User: A loop glycine in the tRNA-binding domain of Neisseria meningitidis methionine--tRNA ligase pairs backbone to backbone with this antibody Fv. What surrounds it?

Target: DFMKIDMRVAKVLNCEAVEGSTKLLKFDLDFGFEKRIIFSGIAASYPNPAELNGRMVIAVANFAPRKMAKFGVSEGMILSAATADGKLKLLDVDAGAQPGDKVG

Starting antibody: VH: QVQLVQSGAEVKKPGASVKVSCKASGYTFTDYFMHWVRQAPGQGLEWMGYIDPENGDTKYHQNFKDRVTMTRDTSISTAYMELSRLRSDDTAVYYCARSESDDPTLSEFDYWGQGTTVTVSS VL: DIVMSQSPSSLSASVGDRVTITCKSSQSIFFFQFALDLLAWYQQKPGKSPKLLIYWADLLESGVPDRFSGSGSGTDFTLTISSLQPEDFATYYCQQYYSGYTFGQGTKLEIK

Here is the predicted structure of the unmutated complex.
């Protein structure tokens, strides 16, 4: 049963590394209509994750929450591009977009 | 204190069936999928299938689909695996193993039972 | 099924040695929703059930000593034991859980 994907602009309120993992980042996101925690394994692309604070990203808002082992519940998916060199890079959002804006 | 305790060793003849039990304690039985994995003597691990203990839904590996039945009894927190039409190459240790409940394709096996030796010989 | 190939099939080492075991999948096991590889490592001692060591390629299970580490991505993965202890002599298995469940053939680590 495939659901329509609800993609939104979200603002990174905080991003930090996860102790014990060289890959996992924890994102505090503002979706405008609510705030969420999302985990993503993109640490290799962002070795100083605090530099992502304040950044606008694109995230899926209508996935079921997923338990991420001992770290808590992940409440969505942050979109990234897999570049030709094998890295995962976040998608940029143009100036003027706000948390909660639909992406289509 | 998660613990999975399996039933004792079985000796069977070809053509018979065996039913192995796995009793769970230390957690909410219906919150986690239960998997069955076997290991023939001197060999590696072979996944057989899973059951969602909340609703009884199962998925079996193609190699076992015609001969395996997985069930559970939530009142005693116990999962069962029955393998029919046994052959000598079904001789193995059979393990139950727990995984995260909300999508079995995304979960590793964090706790295992002690194993049940099934010997099939004529 | 996704085939998991481990290397070496066996090795001998001494207490205190650094050991590296590799695992290769026949296709990528990278799951985009998490941006993580769905790979686990298990330790099995003779007569005992497997014990989970590492999941998502590099996260240690609770209670596992930090001399164990995992690395790799896509199709190529590594388990490292930085300084072998006597209790580490065992057989090690990798496992993918991206599509169904398959295990590597195992790597037997013996005392030299």
């Amino acid at each position: 049963d495939f659901m329509k994907i609800d993609m939104r602009v979200a603002k990174v309120l905080n991003c930090e590394a996860v102790e014990g993992s060289t890959k996992l980042l924890k994102f505090d996101l503002d979706f405008g209509f609510e705030k969420r925690i999302i985990f993503s394994g993109i640490a290799a692309s962002y070795p100083n994750p605090a530099e992502l604070n304040g950044r606008m990203v694109i995230a899926v808002a209508n996935f079921a929450p997923r338990k991420m082992a001992k770290f808590g519940v992940s409440e969505g998916m942050i979109l990234s591009a897999a570049t030709a060199d094998g890295k995962l890079k976040l998608l940029d959002v143009d100036a003027g977009a706000q948390p909660g804006d639909k992406v289509g | 204190q998660v613990q999975l305790v399996q039933s004792g060793a079985e000796v069977k003849k070809p053509g018979a069936s065996v039913k192995v039990s796995c009793k769970a304690s230390g957690y909410t039985f219906t919150d986690y999928f239960m998997h069955w994995v076997r290991q023939a003597p001197g060999q590696g691990l072979e996944w057989m299938g899973y059951i969602d203990p909340e609703n009884g839904d199962t998925k079996y590996h193609q190699n076992f689909k015609d001969r395996v039945t997985m069930t559970r009894d939530t009142s005693i927190s116990t999962a069962y695996m029955e393998l029919s039409r046994l052959r000598s190459d079904d001789t193995a240790v059979y393990y139950c193993a727990r995984s995260e409940s909300d999508d079995p394709t995304l979960s590793e096996f964090d706790y295992w039972g002690q194993g049940t030796t099934v010997t099939v010989s004529s | 099924d996704i085939v998991m190939s481990q290397s070496p099939s066996s090795l001998s080492a001494s207490v205190g040695d650094r050991v590296t075991i590799t695992c290769k999948s026949s296709q990528s096991i990278f799951f985009f929703q998490f941006a993580l590889d769905l790979l686990a490592w298990y330790q099995q001692k003779p007569g005992k059930s497997p014990k989970l060591l590492i999941y998502w390629a590099d996260l240690l299970e609770s209670g596992v000593p930090d001399r164990f580490s995992g690395s790799g991505s896509g199709t190529d993965f590594t388990l490292t034991i930085s300084s072998l202890q006597p209790e580490d002599f065992a057989t090690y298995y990798c496992q993918q859980y991206y599509s169904g469940y398959t295990f590597g053939q195992g790597t037997k680590l013996e005392i030299k």

Reply: All structures and binding effects here are predictions, with no antibody made or assayed. Numbering runs sequentially along each chain.

That glycine, target Gly41, hydrogen-bonds to light Phe34 in CDR-L1. Nearby, light Trp56 in CDR-L2 covers target Leu24, Met68, Ala69 and Phe71. Salt bridges join light Asp37 to target Lys23, and heavy Asp103 to target Arg66.

User: The first round puts asparagine in place of light Ala35 and glutamate in place of light Asp37. What happens?

Reply: The modelled interface deteriorates. Asn35 adds a hydrogen bond to target Ser40 and contact with Leu88, but the longer Glu37 loses the Lys23 salt bridge, which may outweigh those gains. The starting antibody remains the parent sequence.

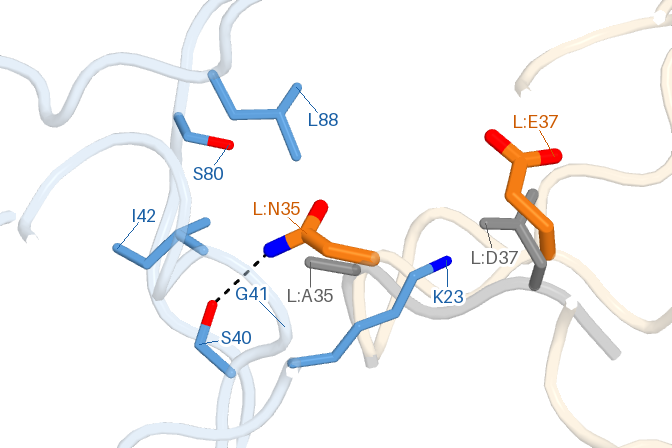
Light Asn35 and Glu37 near target Lys23, Ser40 and Leu88, with old side chains gray, new ones orange and target residues blue. These views use one predicted model apiece and draw its polar contacts as dashes; only those that persist from model to model count as bonds in the text.

User: What about alanine in place of light Phe32 and tyrosine in place of light Phe34?

Reply: This is expected to be a much weaker binder. Phe32 only grazes the target, whereas Phe34 lies against target Arg66 and Met68. The variant cannot be placed reliably, so neither mutation can be singled out.

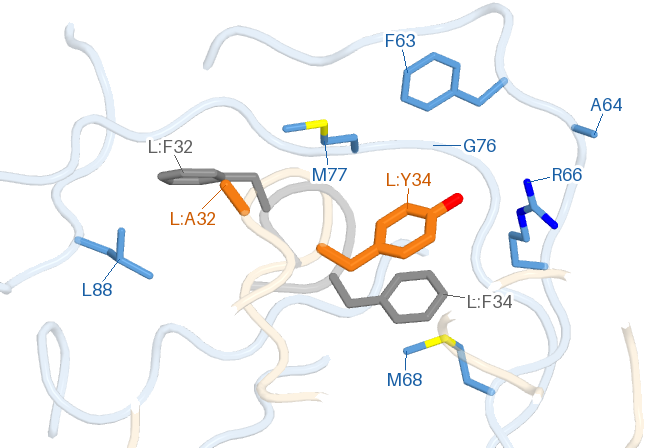
Light Ala32 and Tyr34, overlaid on the parent pose near target Arg66, Met68 and Met77.

User: And asparagine in place of heavy Asp102, in CDR-H3?

Reply: A weaker binder is predicted. The aspartate brushes target Pro65, Arg66 and Lys67, while asparagine holds no lasting contact. Removing a negative charge near two basic residues may cost attraction in this setting.

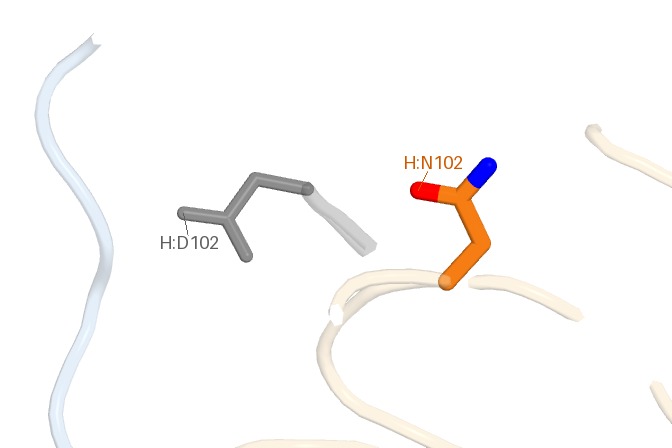
Asparagine in place of heavy Asp102, with the parent overlaid on the new pose.

User: How do glutamate in place of light Tyr55 and serine in place of light Asp58 fare?

Reply: The modelled interface deteriorates, and the pose shifts. Framework Tyr55 rests on target Ala69, and Asp58 hydrogen-bonds to target Thr22 while touching Lys23. Both smaller replacements scarcely reach those partners.

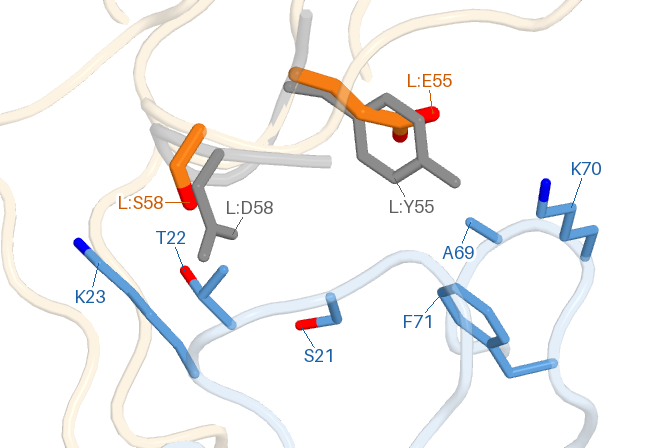
Light Glu55 and Ser58 near target Thr22, Lys23 and Ala69.

User: What follows from leucine in place of light Phe32 and isoleucine in place of light Phe34?

Reply: The modelled interface improves, and this becomes the parent sequence. Leu32 settles against target Met77. Ile34 keeps the Gly41 bond and Met68 contact but gives up Arg66, which light Phe31 now meets. Smaller aliphatic side chains may let the loop fit more closely.

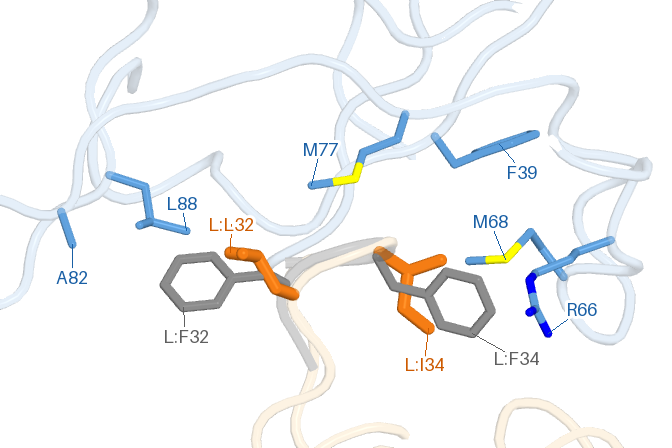
Light Leu32 and Ile34 near target Arg66, Met68 and Met77.

User: Suppose we have tryptophan in place of light Phe31 and glutamine in place of light Trp56?

Reply: Predicted binding is far weaker. No trustworthy pose emerges. Glutamine probably cannot cover the hydrophobic patch under Trp56, though a larger ring at light position 31, beside target Arg66, could also contribute.

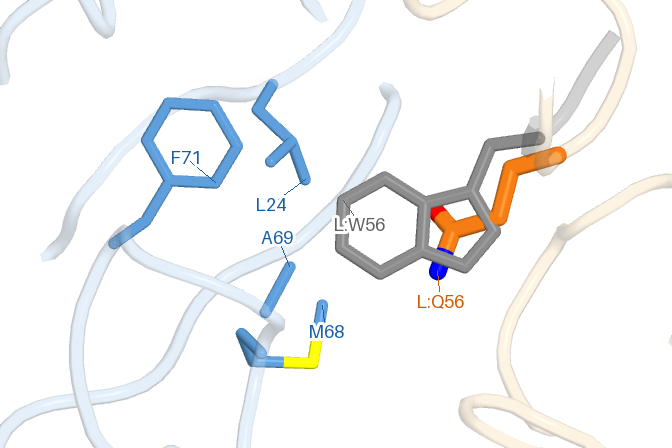
Light Gln56, overlaid on the parent pose near target Leu24, Met68, Ala69 and Phe71.

User: What does arginine in place of light Ala35 do?

Reply: It is expected to give a weaker binder. Alanine touches only target Gly41; arginine also reaches Ser40, Ile42 and Leu88, and hydrogen-bonds to Ser80 and the Ile78 backbone. However, light Leu32 loses target Met77. That loss, or the cost of burying a charge, may outweigh the additions.

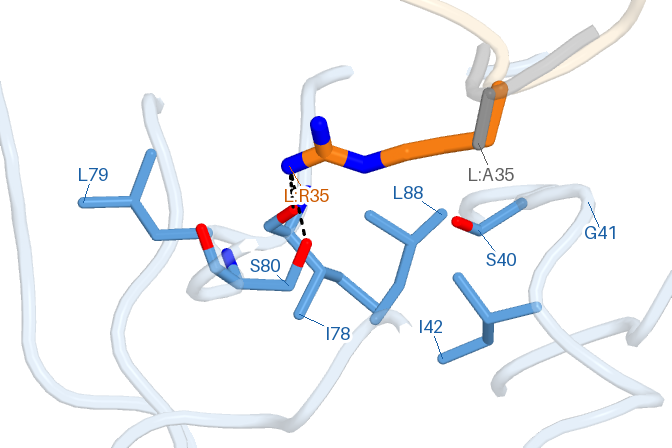
Light Arg35 among target Ser40, Gly41, Ile78 and Ser80.

User: And a round with arginine in place of heavy Thr105 and leucine in place of light Ile34?

Reply: The modelled interface deteriorates sharply. Leu34 keeps isoleucine's contacts, but where Thr105 skims target Arg66, arginine brings a like charge close. Repulsion is plausible, although the two mutations are not separated.

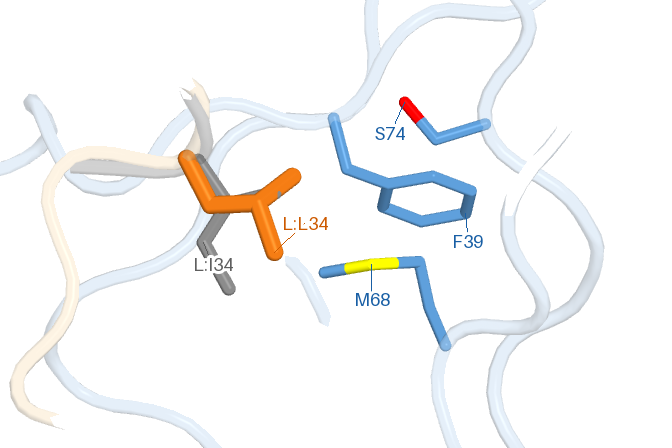
Light Leu34 near target Phe39, Met68 and Ser74.

User: How about glutamine in place of both heavy Ser101 and light Leu59?

Reply: A stronger binder is expected, and both mutations enter the parent sequence. Light Gln59 retains target Phe71 and trades contact with Ser21 for a hydrogen bond to the Gly20 backbone. Heavy position 101 has no stable contact either way. Both original salt bridges and the bond from light Asp58 to target Thr22 disappear, so contacts explain the gain only partly.

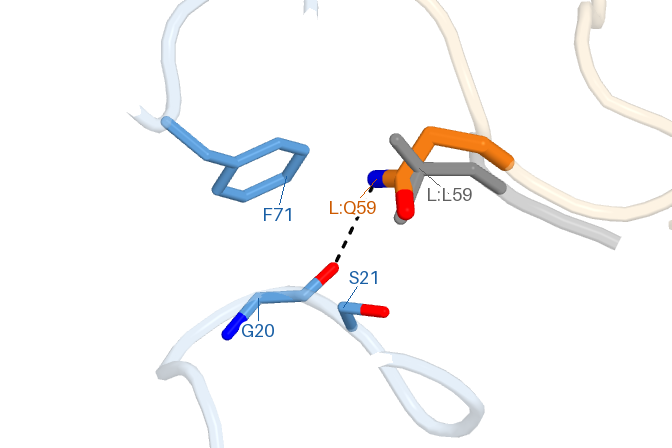
Light Gln59 beside target Gly20, Ser21 and Phe71.

User: What if phenylalanine returns in place of light Ile34?

Reply: The modelled interface deteriorates greatly. The ring keeps target Gly41 and Met68 and adds Arg66, so contacts do not explain the drop. This single mutation does show that the predictions prefer isoleucine here when light Leu32 is present.

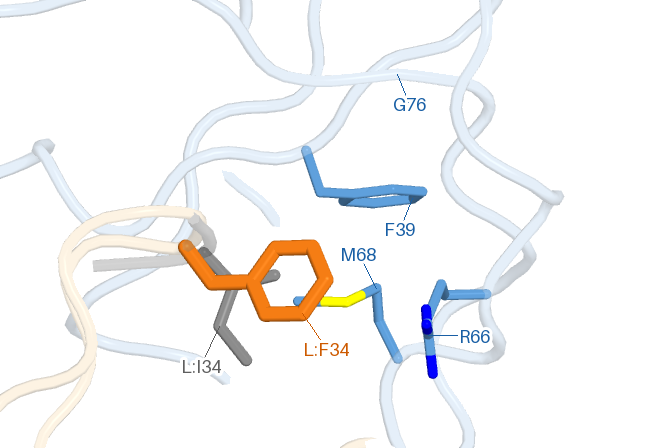
Light Phe34 near target Phe39, Arg66 and Met68.

User: What does asparagine in place of heavy Asp102 do in the current parent sequence?

Reply: This time the modelled interface improves, and the mutation is carried forward. Asp102 by now touches target Arg66 and hydrogen-bonds to the Lys67 backbone; asparagine keeps both and adds packing against Lys67. The loop's altered seating may explain why the same mutation has opposite effects.

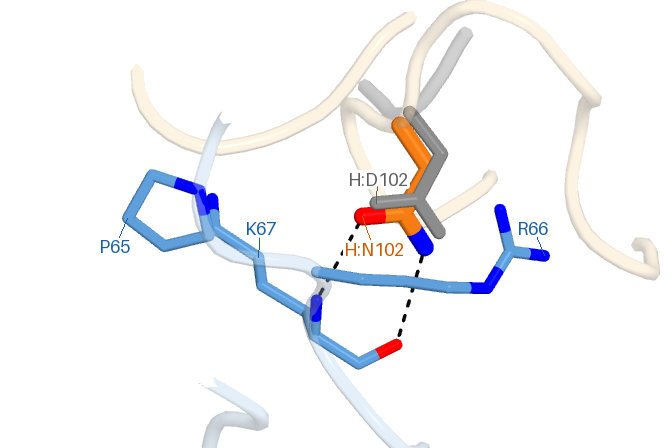
Heavy Asn102 beside target Pro65, Arg66 and Lys67.

User: And arginine in place of light Leu36?

Reply: A far weaker binder is predicted. Leucine nestles against target Lys23, Leu24 and Gly41, where a long, positive side chain probably fits poorly. Without a dependable pose for the variant, that remains conjecture.

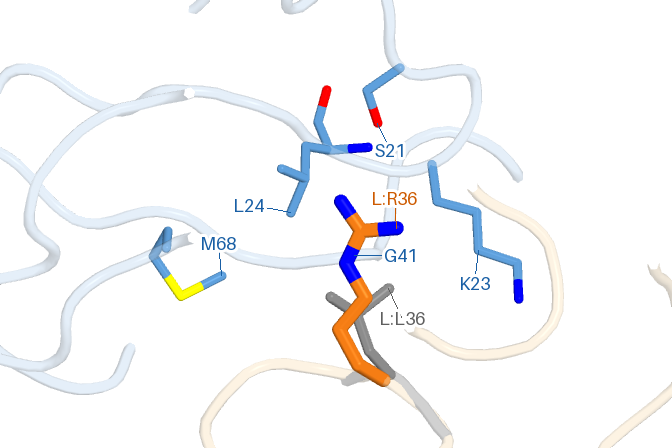
Light Arg36, overlaid on the parent pose near target Lys23, Leu24 and Gly41.

User: What comes of glycine in place of heavy Asn102 and methionine in place of light Leu36?

Reply: The modelled interface deteriorates markedly. Glycine gives up target Arg66 and Lys67, and methionine loses Gly41. Light Ile34 also loses a contact it has acquired with Arg66. A new backbone hydrogen bond between light Trp56 and target Lys23 apparently cannot compensate.

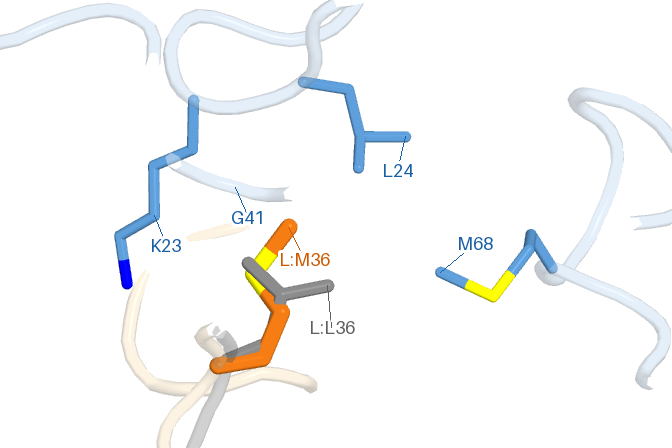
Light Met36 near target Lys23, Leu24 and Gly41.

User: How about proline in place of heavy Gln101 and tyrosine in place of light Ile34?

Reply: Expected binding is much weaker, and the pose is uncertain. Gln101 hardly reaches target Lys67, but proline could distort CDR-H3. Tyrosine may suit the spot beside target Met68 as poorly as phenylalanine does.

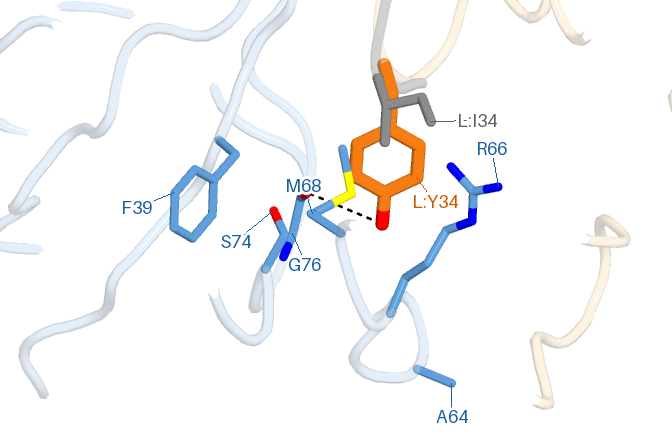
Light Tyr34 near target Phe39, Arg66 and Met68.

User: And serine in place of light Ala57 with glycine in place of light Ser62?

Reply: The modelled interface is essentially unchanged, so the parent sequence stays. Ser57 turns a glancing contact with target Lys23 into a hydrogen bond, while Gly62 loses a faint touch on target Lys70. The new bond may merely replace one with water.

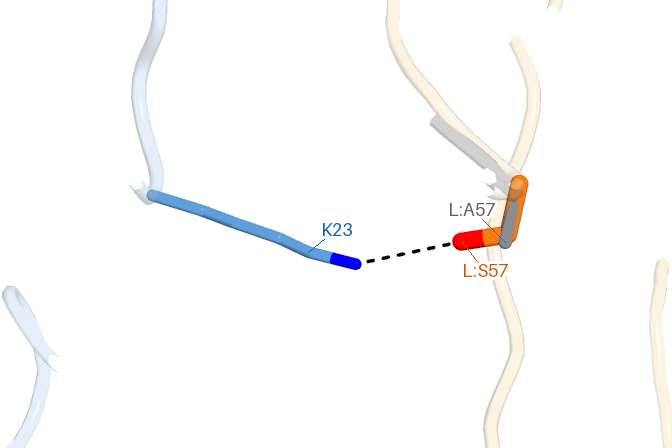
Light Ser57 beside target Lys23.

User: Which design comes out best overall?

Reply: The one carrying light Leu32, Ile34 and Gln59 with heavy Gln101 and Asn102. It is expected to be a much stronger binder than the start, and its interface is modelled with confidence.

Final antibody: VH: QVQLVQSGAEVKKPGASVKVSCKASGYTFTDYFMHWVRQAPGQGLEWMGYIDPENGDTKYHQNFKDRVTMTRDTSISTAYMELSRLRSDDTAVYYCARSEQNDPTLSEFDYWGQGTTVTVSS VL: DIVMSQSPSSLSASVGDRVTITCKSSQSIFFLQIALDLLAWYQQKPGKSPKLLIYWADQLESGVPDRFSGSGSGTDFTLTISSLQPEDFATYYCQQYYSGYTFGQGTKLEIK

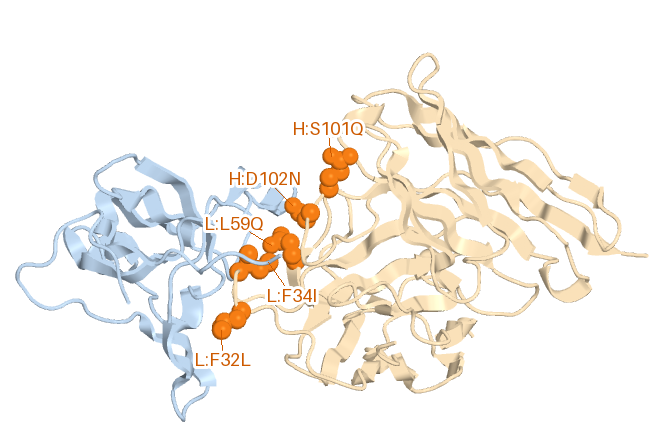
The final complex, with the target pale blue, the antibody pale orange and mutated side chains as orange spheres.

User: What does this target want from a binder?

Reply: The predictions favor a hydrophobic core from the light chain: Ile34 on target Met68 with its backbone bonded to Gly41, Leu36 against Lys23 and Leu24, Leu32 on Met77 and Leu88, and Trp56 across the patch around Phe71. At the edges they favor neutral amides that bond to target backbone, light Gln59 to Gly20 and heavy Asn102 to Lys67, though Gln59 is never assessed alone and Asn102 depends on its background.

They disfavor aromatic rings at light position 34 and arginine at light positions 35 and 36. Paired mutations also caution against shrinking light Tyr55, Trp56 or Asp58, or bringing positive charge near target Arg66. Extra contacts alone do not ensure stronger predicted binding.